Client: The target is a DUF3600 domain-containing protein from Bacillus, possibly just one domain of it: MTLETYMRFNAKLSEAKDEMDSKEYEEFTKELKKLTNAKFAYGDSNGNIDYDQLLPAKKEELKKVVMELHPYFDKLNGHKSSKEVLTPKEYEQYMEALMSYQTVLVKTKSSGGITIEEVPEAYKERFIKAEQFMEYVNEKVQ

The starting design is a 72-residue minibinder: SRFRRELRNKLQYIMKNKGKKAFWKFAREVYNKIEDSDDDDSEDFLDEFFDLILEFFDVFLEDFLELFFSSS

Here is the predicted structure of the unmutated complex.
């Protein structure tokens, strides 16, 4: 169902090109290209990245890319900037929650929309905590 | 450019007829070929390649979309 939440990404990427000045758009796509690079460099045969399997330096590199990208997507989604409404400590915690959530989805089912019962026992507490923090942030950025 | 158009047509064909796994395999092969090139122009081809891949962003970055949308 997460993919069924309509992600208007193609439309928003087109809108971003039209709505951002050329410098802002270049920076946005530069960060997006870092994600595509990571999927080719660290991804499995389906392009899925297992964040837990990455060496520490690569984990930090990927998290930094997500941290730089997230404000652009907050703006494209019509949300308040999570980077601005959260303290730096909270923003770091938010990125850890997002990466944990995505990692568990990859390990359980590559496309999201899982029940707690389907999550492997080793990841259940981590998944629940990540989900709770994401909801906290979601309420703040609405 | 003819390179970009021909590559786009191949990527679209593969995604439509062979699926996401074959799409990734082909895209990775193209990426590796450009990266392994001794050509000084390889950086320009990589830029063009990544610009093209962004056209498939909804398919390509599907697993990261949850990170950027609050639909969970």
């Amino acid at each position: 169902m997460t993919l069924e939440t309509y992600m208007r990404f193609n439309a928003k990427l087109s809108e971003a090109k039209d709505e951002m000045d050329s410098k802002e758009y270049e920076e946005f796509t530069k960060e997006l290209k870092k994600l595509t690079n990571a999927k080719f460099a660290y991804g499995d045969s389906n392009g899925n990245i297992d964040y837990d399997q990455l060496l520490p330096a690569k984990k930090e590199e990927l998290k930094k890319v997500v941290m730089e990208l997230h404000p652009y997507f907050d703006k494209l989604n019509g949300h308040k900037s999570s980077k601005e409404v959260l303290t730096p400590k909270e923003y770091e915690q938010y990125m850890e929650a997002l990466m944990s959530y995505q990692t568990v989805l990859v390990k359980t089912k590559s496309s999201g929309g899982i029940t707690i019962e389907e999550v492997p026992e080793a990841y259940k507490e981590r998944f629940i905590k990540a989900e709770q923090f994401m909801e906290y942030v979601n309420e703040k950025v609405q | 450019s003819r390179f970009r158009r021909e590559l786009r047509n191949k990527l679209q064909y593969i995604m439509k007829n062979k699926g996401k796994k074959a799409f990734w395999k082909f895209a990775r092969e193209v990426y590796n070929k450009i990266e392994d090139s001794d050509d000084d122009d390889s950086e320009d081809f990589l830029d063009e390649f990544f610009d093209l891949i962004l056209e498939f962003f909804d398919v390509f970055l599907e697993d990261f979309l949850e990170l950027f949308f609050s639909s969970s």

Where do they meet?

Consultant: The binder's second and third helices lie against a mostly helical site. The target offers hydrophobic side chains such as Phe9, Leu32, Leu35, Phe40 and Phe73, charged Lys33 and Lys39, and a loop around Asn46. None of these binders has been made or tested, so every structure and outcome is computed. Mutations are always in the binder, and each candidate is compared with the baseline, the best design so far.

Client: Does W24Y/F45E bind less or more avidly than the start?

Consultant: About equally, by prediction, so the baseline stays. In helix 2, Tyr24 covers much the same patch as tryptophan, but its hydrogen bond goes to the backbone of target Lys39 instead of Asn46. Neither residue at binder position 45 makes steady contact.

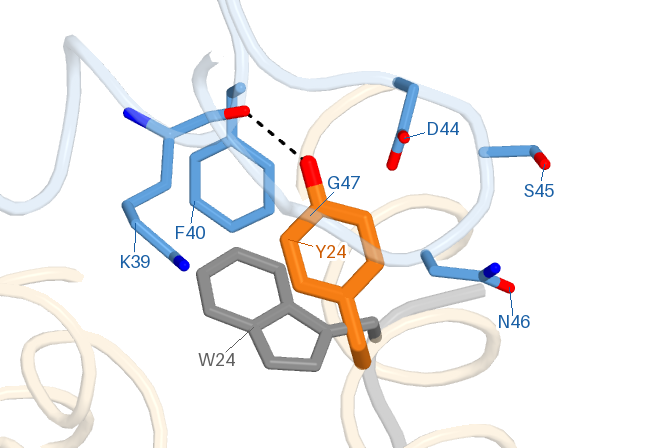
W24Y beside target Lys39, Phe40 and Asn46, with the old side chain gray, the new one orange and the target's residues blue. Dashes in these pictures mark polar contacts in a single prediction; some don't hold up in repeat predictions, and the text doesn't count them.

Client: With W24Q/E66T, does the binder become less sticky?

Consultant: Yes, far less in the prediction, which finds no reliable binding arrangement. Glutamine removes the ring that lay against target Phe40 and the loop, while binder Glu66 had no steady contact. Neither mutation can be blamed alone.

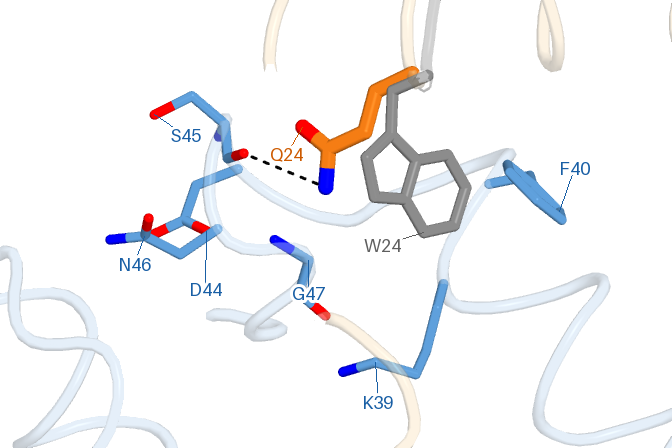
W24Q with target Lys39, Phe40 and Asn46.

Client: Would W24Y/F57I bind better or worse?

Consultant: Better, as modelled, and it becomes the baseline. Tyr24 again bonds to the backbone of target Lys39. In helix 3, Phe57 rested on target Phe9 and Leu32, whereas Ile57 only grazes Phe9 and Asn10. The earlier neutral result with W24Y hints that isoleucine helps, but the contacts don't show how.

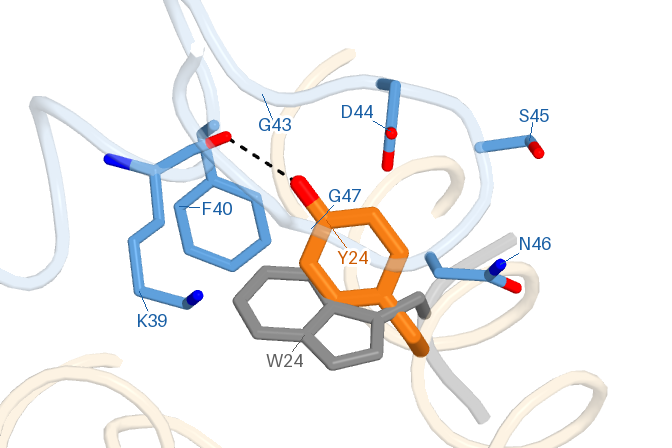
W24Y with target Lys39, Phe40 and the Gly43–Gly47 loop.

Client: What does F64W/F68L do to the interaction?

Consultant: It is predicted to tighten it, and both mutations carry forward. Trp64 keeps target Leu35 and Gln102, trading Lys39 and Ile49 for Leu62, Val66 and Met99. Leu68 gives up much of phenylalanine's reach, including target Val66, but retains Phe73 and a backbone bond to Asn77. The smaller residue may make room for the larger ring.

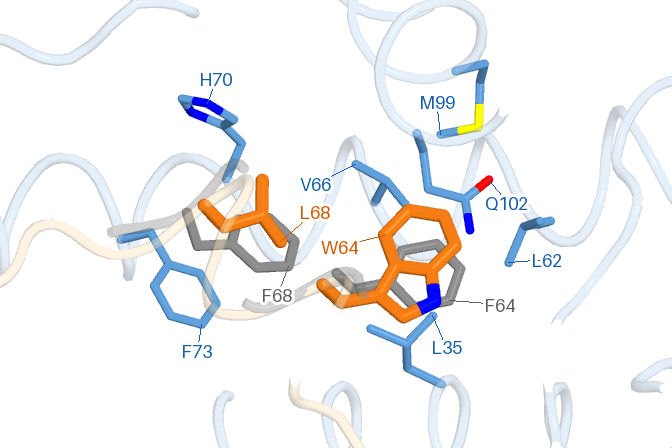
F64W/F68L among target Leu35, Leu62, Val66, Phe73 and Met99.

Client: Is binding gained or reduced with L54M/F60V?

Consultant: Predicted binding is gained, making this the baseline. Met54 touches target Thr29, Leu32 and Lys33, as leucine did. Val60 keeps target Thr36, leaves Phe40 and meets Lys39, adding a backbone hydrogen bond. Flexible methionine and compact valine may let the helix settle more comfortably.

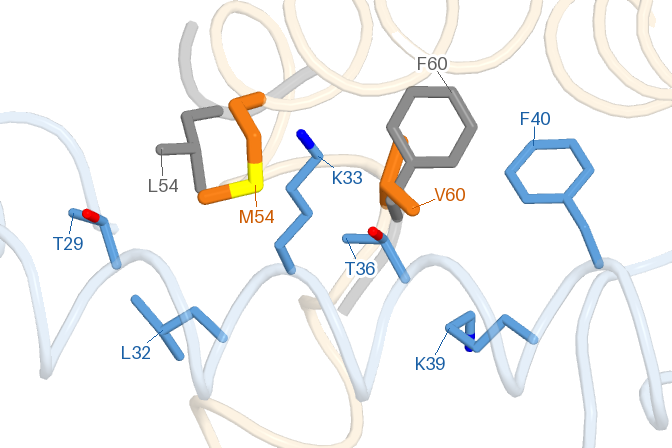
L54M/F60V along target Thr29, Leu32, Lys33, Thr36 and Lys39.

Client: Does V60I/L61F make the association less stable?

Consultant: Yes, much less stable in the model. Both larger residues keep their contacts, with Ile60 adding target Phe40 and Phe61 adding target Leu32. But binder Ile53 loses target Thr36, and binder Leu65 loses target Leu13, suggesting that the extra bulk disturbs the helix's fit.

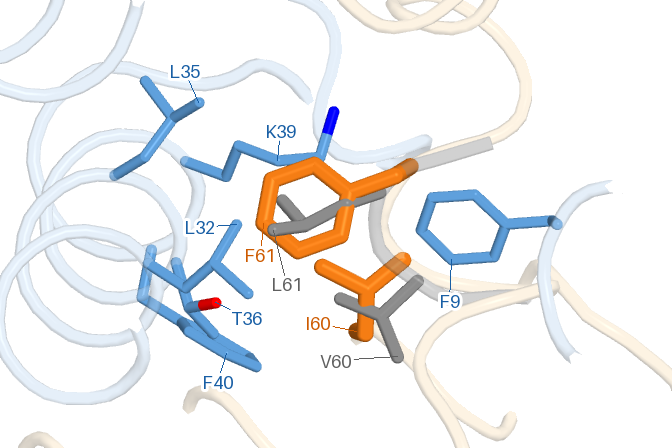
V60I/L61F near target Leu32, Leu35, Thr36 and Phe40.

Client: Does Y24Q bind less or more avidly?

Consultant: Equally avidly, by prediction, so tyrosine stays. It lay against target Lys39, Asn46 and Gly47, while glutamine just brushes Asn46. The ring seems dispensable in this baseline, so the W24Q/E66T result cannot mean that position 24 always needs one.

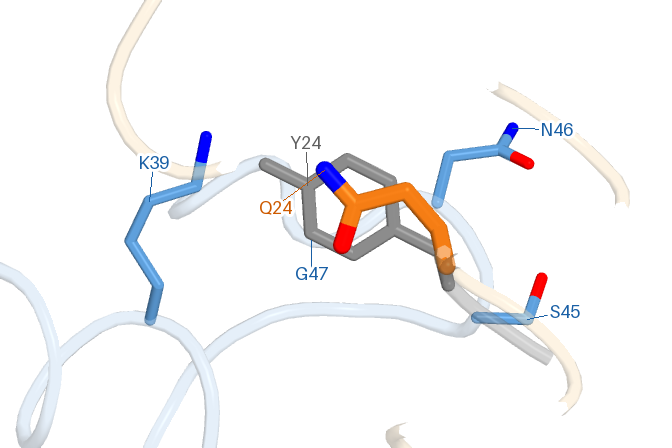
Y24Q beside target Lys39, Asn46 and Gly47.

Client: Does F49L/D63N make the binder less sticky?

Consultant: No, its computed stickiness is similar, and the baseline stands. Leu49 loses phenylalanine's contact with target Phe40. Asn63 exchanges aspartate's salt bridge to target Lys39 and hydrogen bond to Gln102 for a bond to Asn48 and contact with Ser111, which may compensate.

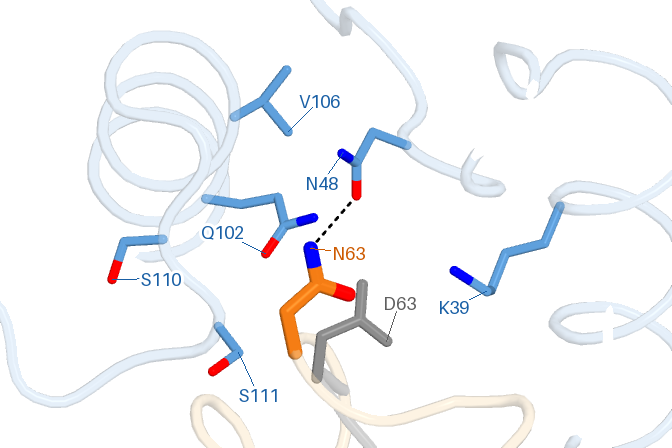
D63N with target Lys39, Asn48, Gln102 and Ser111.

Client: Would F49E/L61Q bind better or worse?

Consultant: Far worse, the prediction says. Glu49 also loses target Phe40. Gln61 keeps leucine's neighbors and hydrogen-bonds to target Thr36, but puts a polar amide against hydrophobic Leu35. Since the last candidate tolerates losing Phe49, I suspect position 61, although the new charge at 49 could contribute.

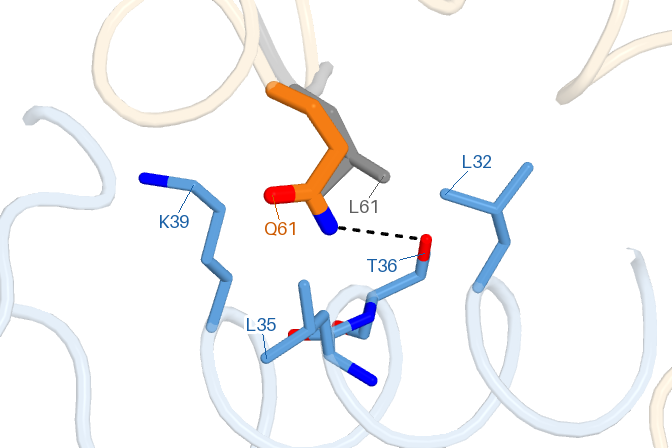
L61Q against target Leu35, Thr36 and Lys39.

Client: What does M54F/L68Q do to the interaction?

Consultant: It greatly loosens the modelled interaction. Phe54 touches the same residues as methionine, but is bulkier and stiffer. Gln68 stays against target Phe73 and bonds to His70, which may not repay the cost of shielding a polar group from water. Either could be responsible.

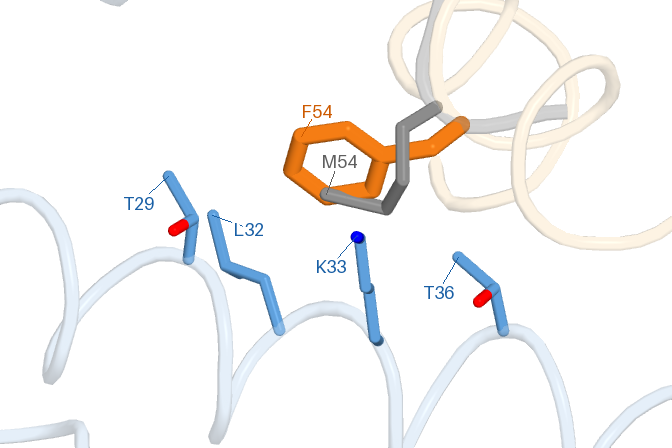
M54F beside target Thr29, Leu32 and Lys33.

Client: Is binding gained or reduced with D51E/L68E?

Consultant: Reduced, as computed, and the binder shifts position. Glu51 loses aspartate's salt bridge to target Lys33, though binder Asp47 picks one up. Glu68 bonds to target His70 but brings charge against Phe73, where leucine is plausibly the more natural partner.

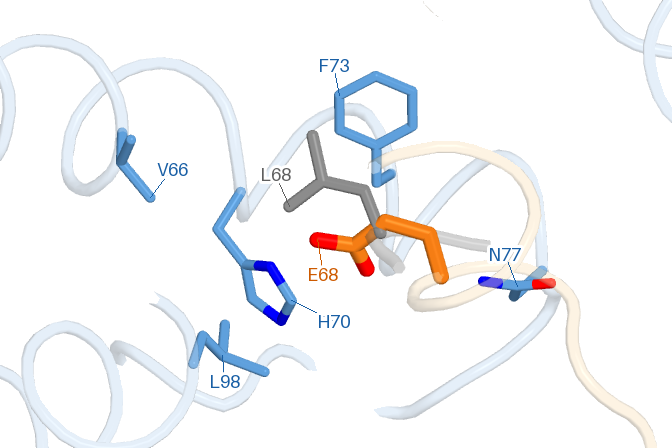
L68E with target His70, Phe73 and Asn77.

Client: Does F69L make the association less stable?

Consultant: No, predicted stability is about the same, and phenylalanine stays. Leu69 keeps target Phe9, Lys12 and Phe73 but loses Leu76, while neighboring binder residues take over the backbone bond to Asn77. A smaller hydrophobic side chain seems sufficient.

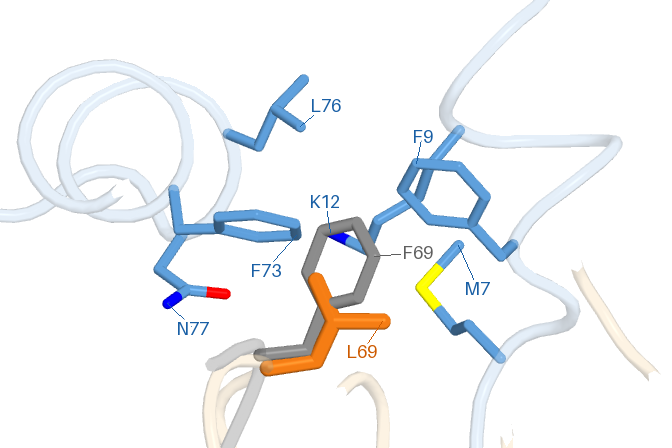
F69L among target Phe9, Lys12, Phe73 and Leu76.

Client: Does M54L/I57F bind less or more avidly?

Consultant: Less avidly, by prediction. Both mutations restore starting residues. Leu54 keeps methionine's contacts, but Phe57 meets target Leu13 where isoleucine met Leu32, and binder Leu65 loses Leu13. The ring may be crowding this region, though its effect isn't isolated.

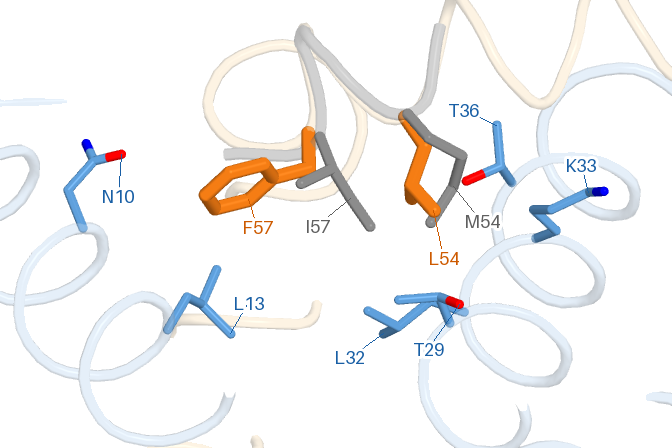
M54L/I57F near target Leu13, Thr29, Leu32 and Lys33.

Client: With L65W/E66L, does the binder become less sticky?

Consultant: Yes, the computed drop is large. Leu65 nestled among target Phe9, Leu13 and Phe73; tryptophan keeps only Phe9, perhaps because it is too big. In this baseline Glu66 touches target Phe9 and forms a salt bridge with Arg8, and leucine trades both for Gly112.

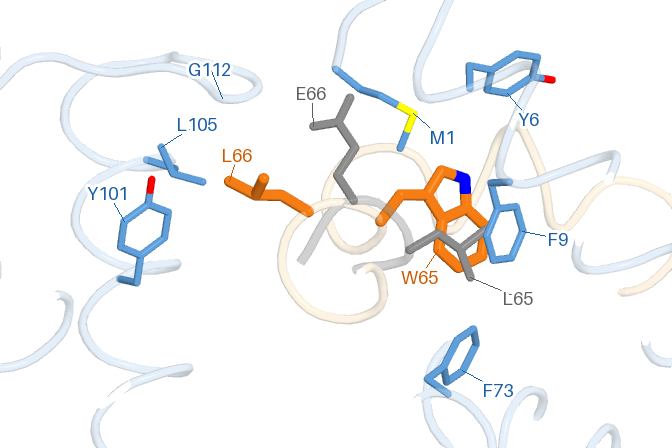
L65W/E66L with target Phe9, Phe73 and Gly112.

Client: Would D47E/D51S bind better or worse?

Consultant: Neither; the prediction is about the same, so the baseline remains. Position 47 only skims target Lys33 with either acid, and Ser51 gives up the salt bridge to it. That pairing apparently adds little, as is common where water competes for charges.

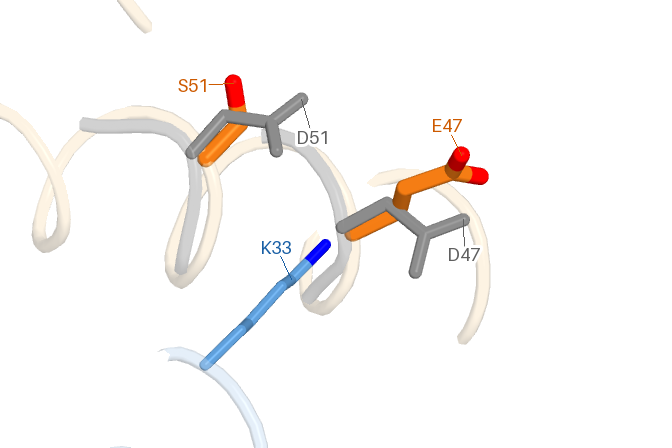
D47E/D51S beside target Lys33.

Client: What does Y31L/I57L do to the interaction?

Consultant: It loosens it in the model. Leu31 still touches target Phe40, without tyrosine's ring or hydroxyl. Leu57 makes only glancing contact with target Leu13, Leu32 and Thr36, where isoleucine sat against Leu32. Branching may matter, but both mutations remain suspects.

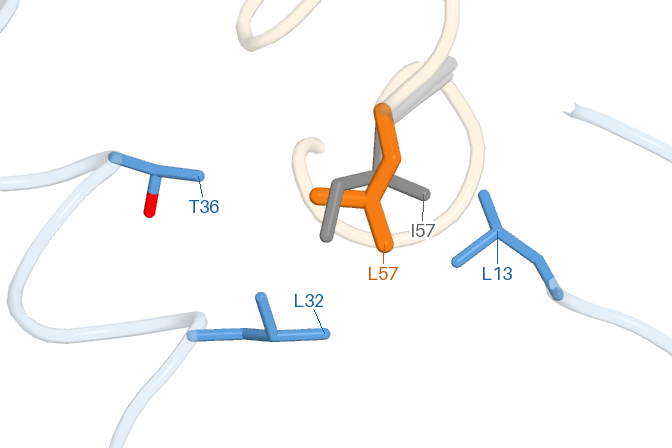
I57L near target Leu13, Leu32 and Thr36.

Client: Is binding gained or reduced with F50L?

Consultant: Predicted binding is gained, and this becomes the baseline. Leucine keeps target Lys33 and Asn37 while releasing Thr36 and Phe40. Binder Tyr31 regains a hydrogen bond to target Asn37, and binder Asp47 pairs with target Lys33. This mutation comes alone, so it earns the credit, probably by giving its neighbors room.

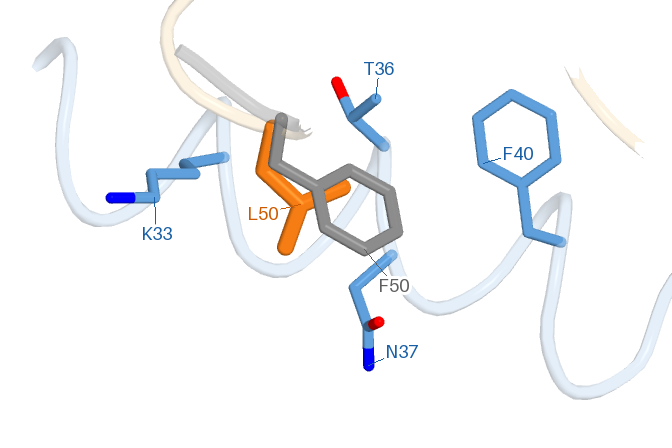
F50L with target Lys33, Thr36, Asn37 and Phe40.

Client: Does Y31N/L61E make the association less stable?

Consultant: Yes, far less stable, as predicted. Asn31 keeps target Phe40 but loses Ala41 and the bond to Asn37. Glu61 hydrogen-bonds to target Thr36, yet places a charge beside Leu35. This echoes the glutamine candidate, though again another mutation shares the blame.

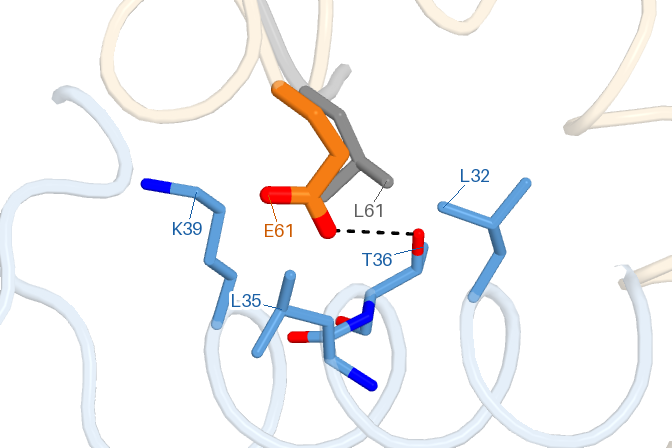
L61E against target Leu35, Thr36 and Lys39.

Client: Which design comes out best overall?

Consultant: The one carrying W24Y/F50L/L54M/F57I/F60V/F64W/F68L, predicted to bind far better than the start, with a confidently modelled interface: SRFRRELRNKLQYIMKNKGKKAFYKFAREVYNKIEDSDDDDSEDFLDEFLDLIMEFIDVVLEDWLELLFSSS

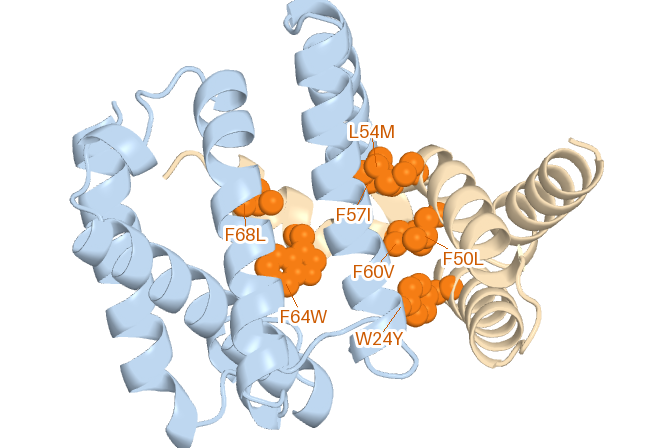
The final complex, with the target pale blue, the binder pale orange and side chains that differ from the start as orange spheres.

Client: So what does this target want from a binder?

Consultant: The predictions favor a hydrophobic face on helix 3 made mostly of moderately sized side chains. Binder Leu50, Met54, Ile57 and Val60 follow the target helix from Thr29 to Lys39, and binder Leu61 covers target Leu35. Binder Trp64 supplies a large ring toward target Leu62, Val66 and Met99, while binder Leu65, Leu68 and Phe69 surround target Phe73. On helix 2, Tyr31 offers a ring for target Phe40 and a hydroxyl for Asn37.

Binder positions 24, 49, 63 and 69 tolerate some change, as do the acids facing target Lys33. The predictions argue against phenylalanine at 50 and, less firmly because the mutations come in pairs, against large rings at 54, 57, 61 or 65 and polar side chains at 61 or 68, even when they add a hydrogen bond.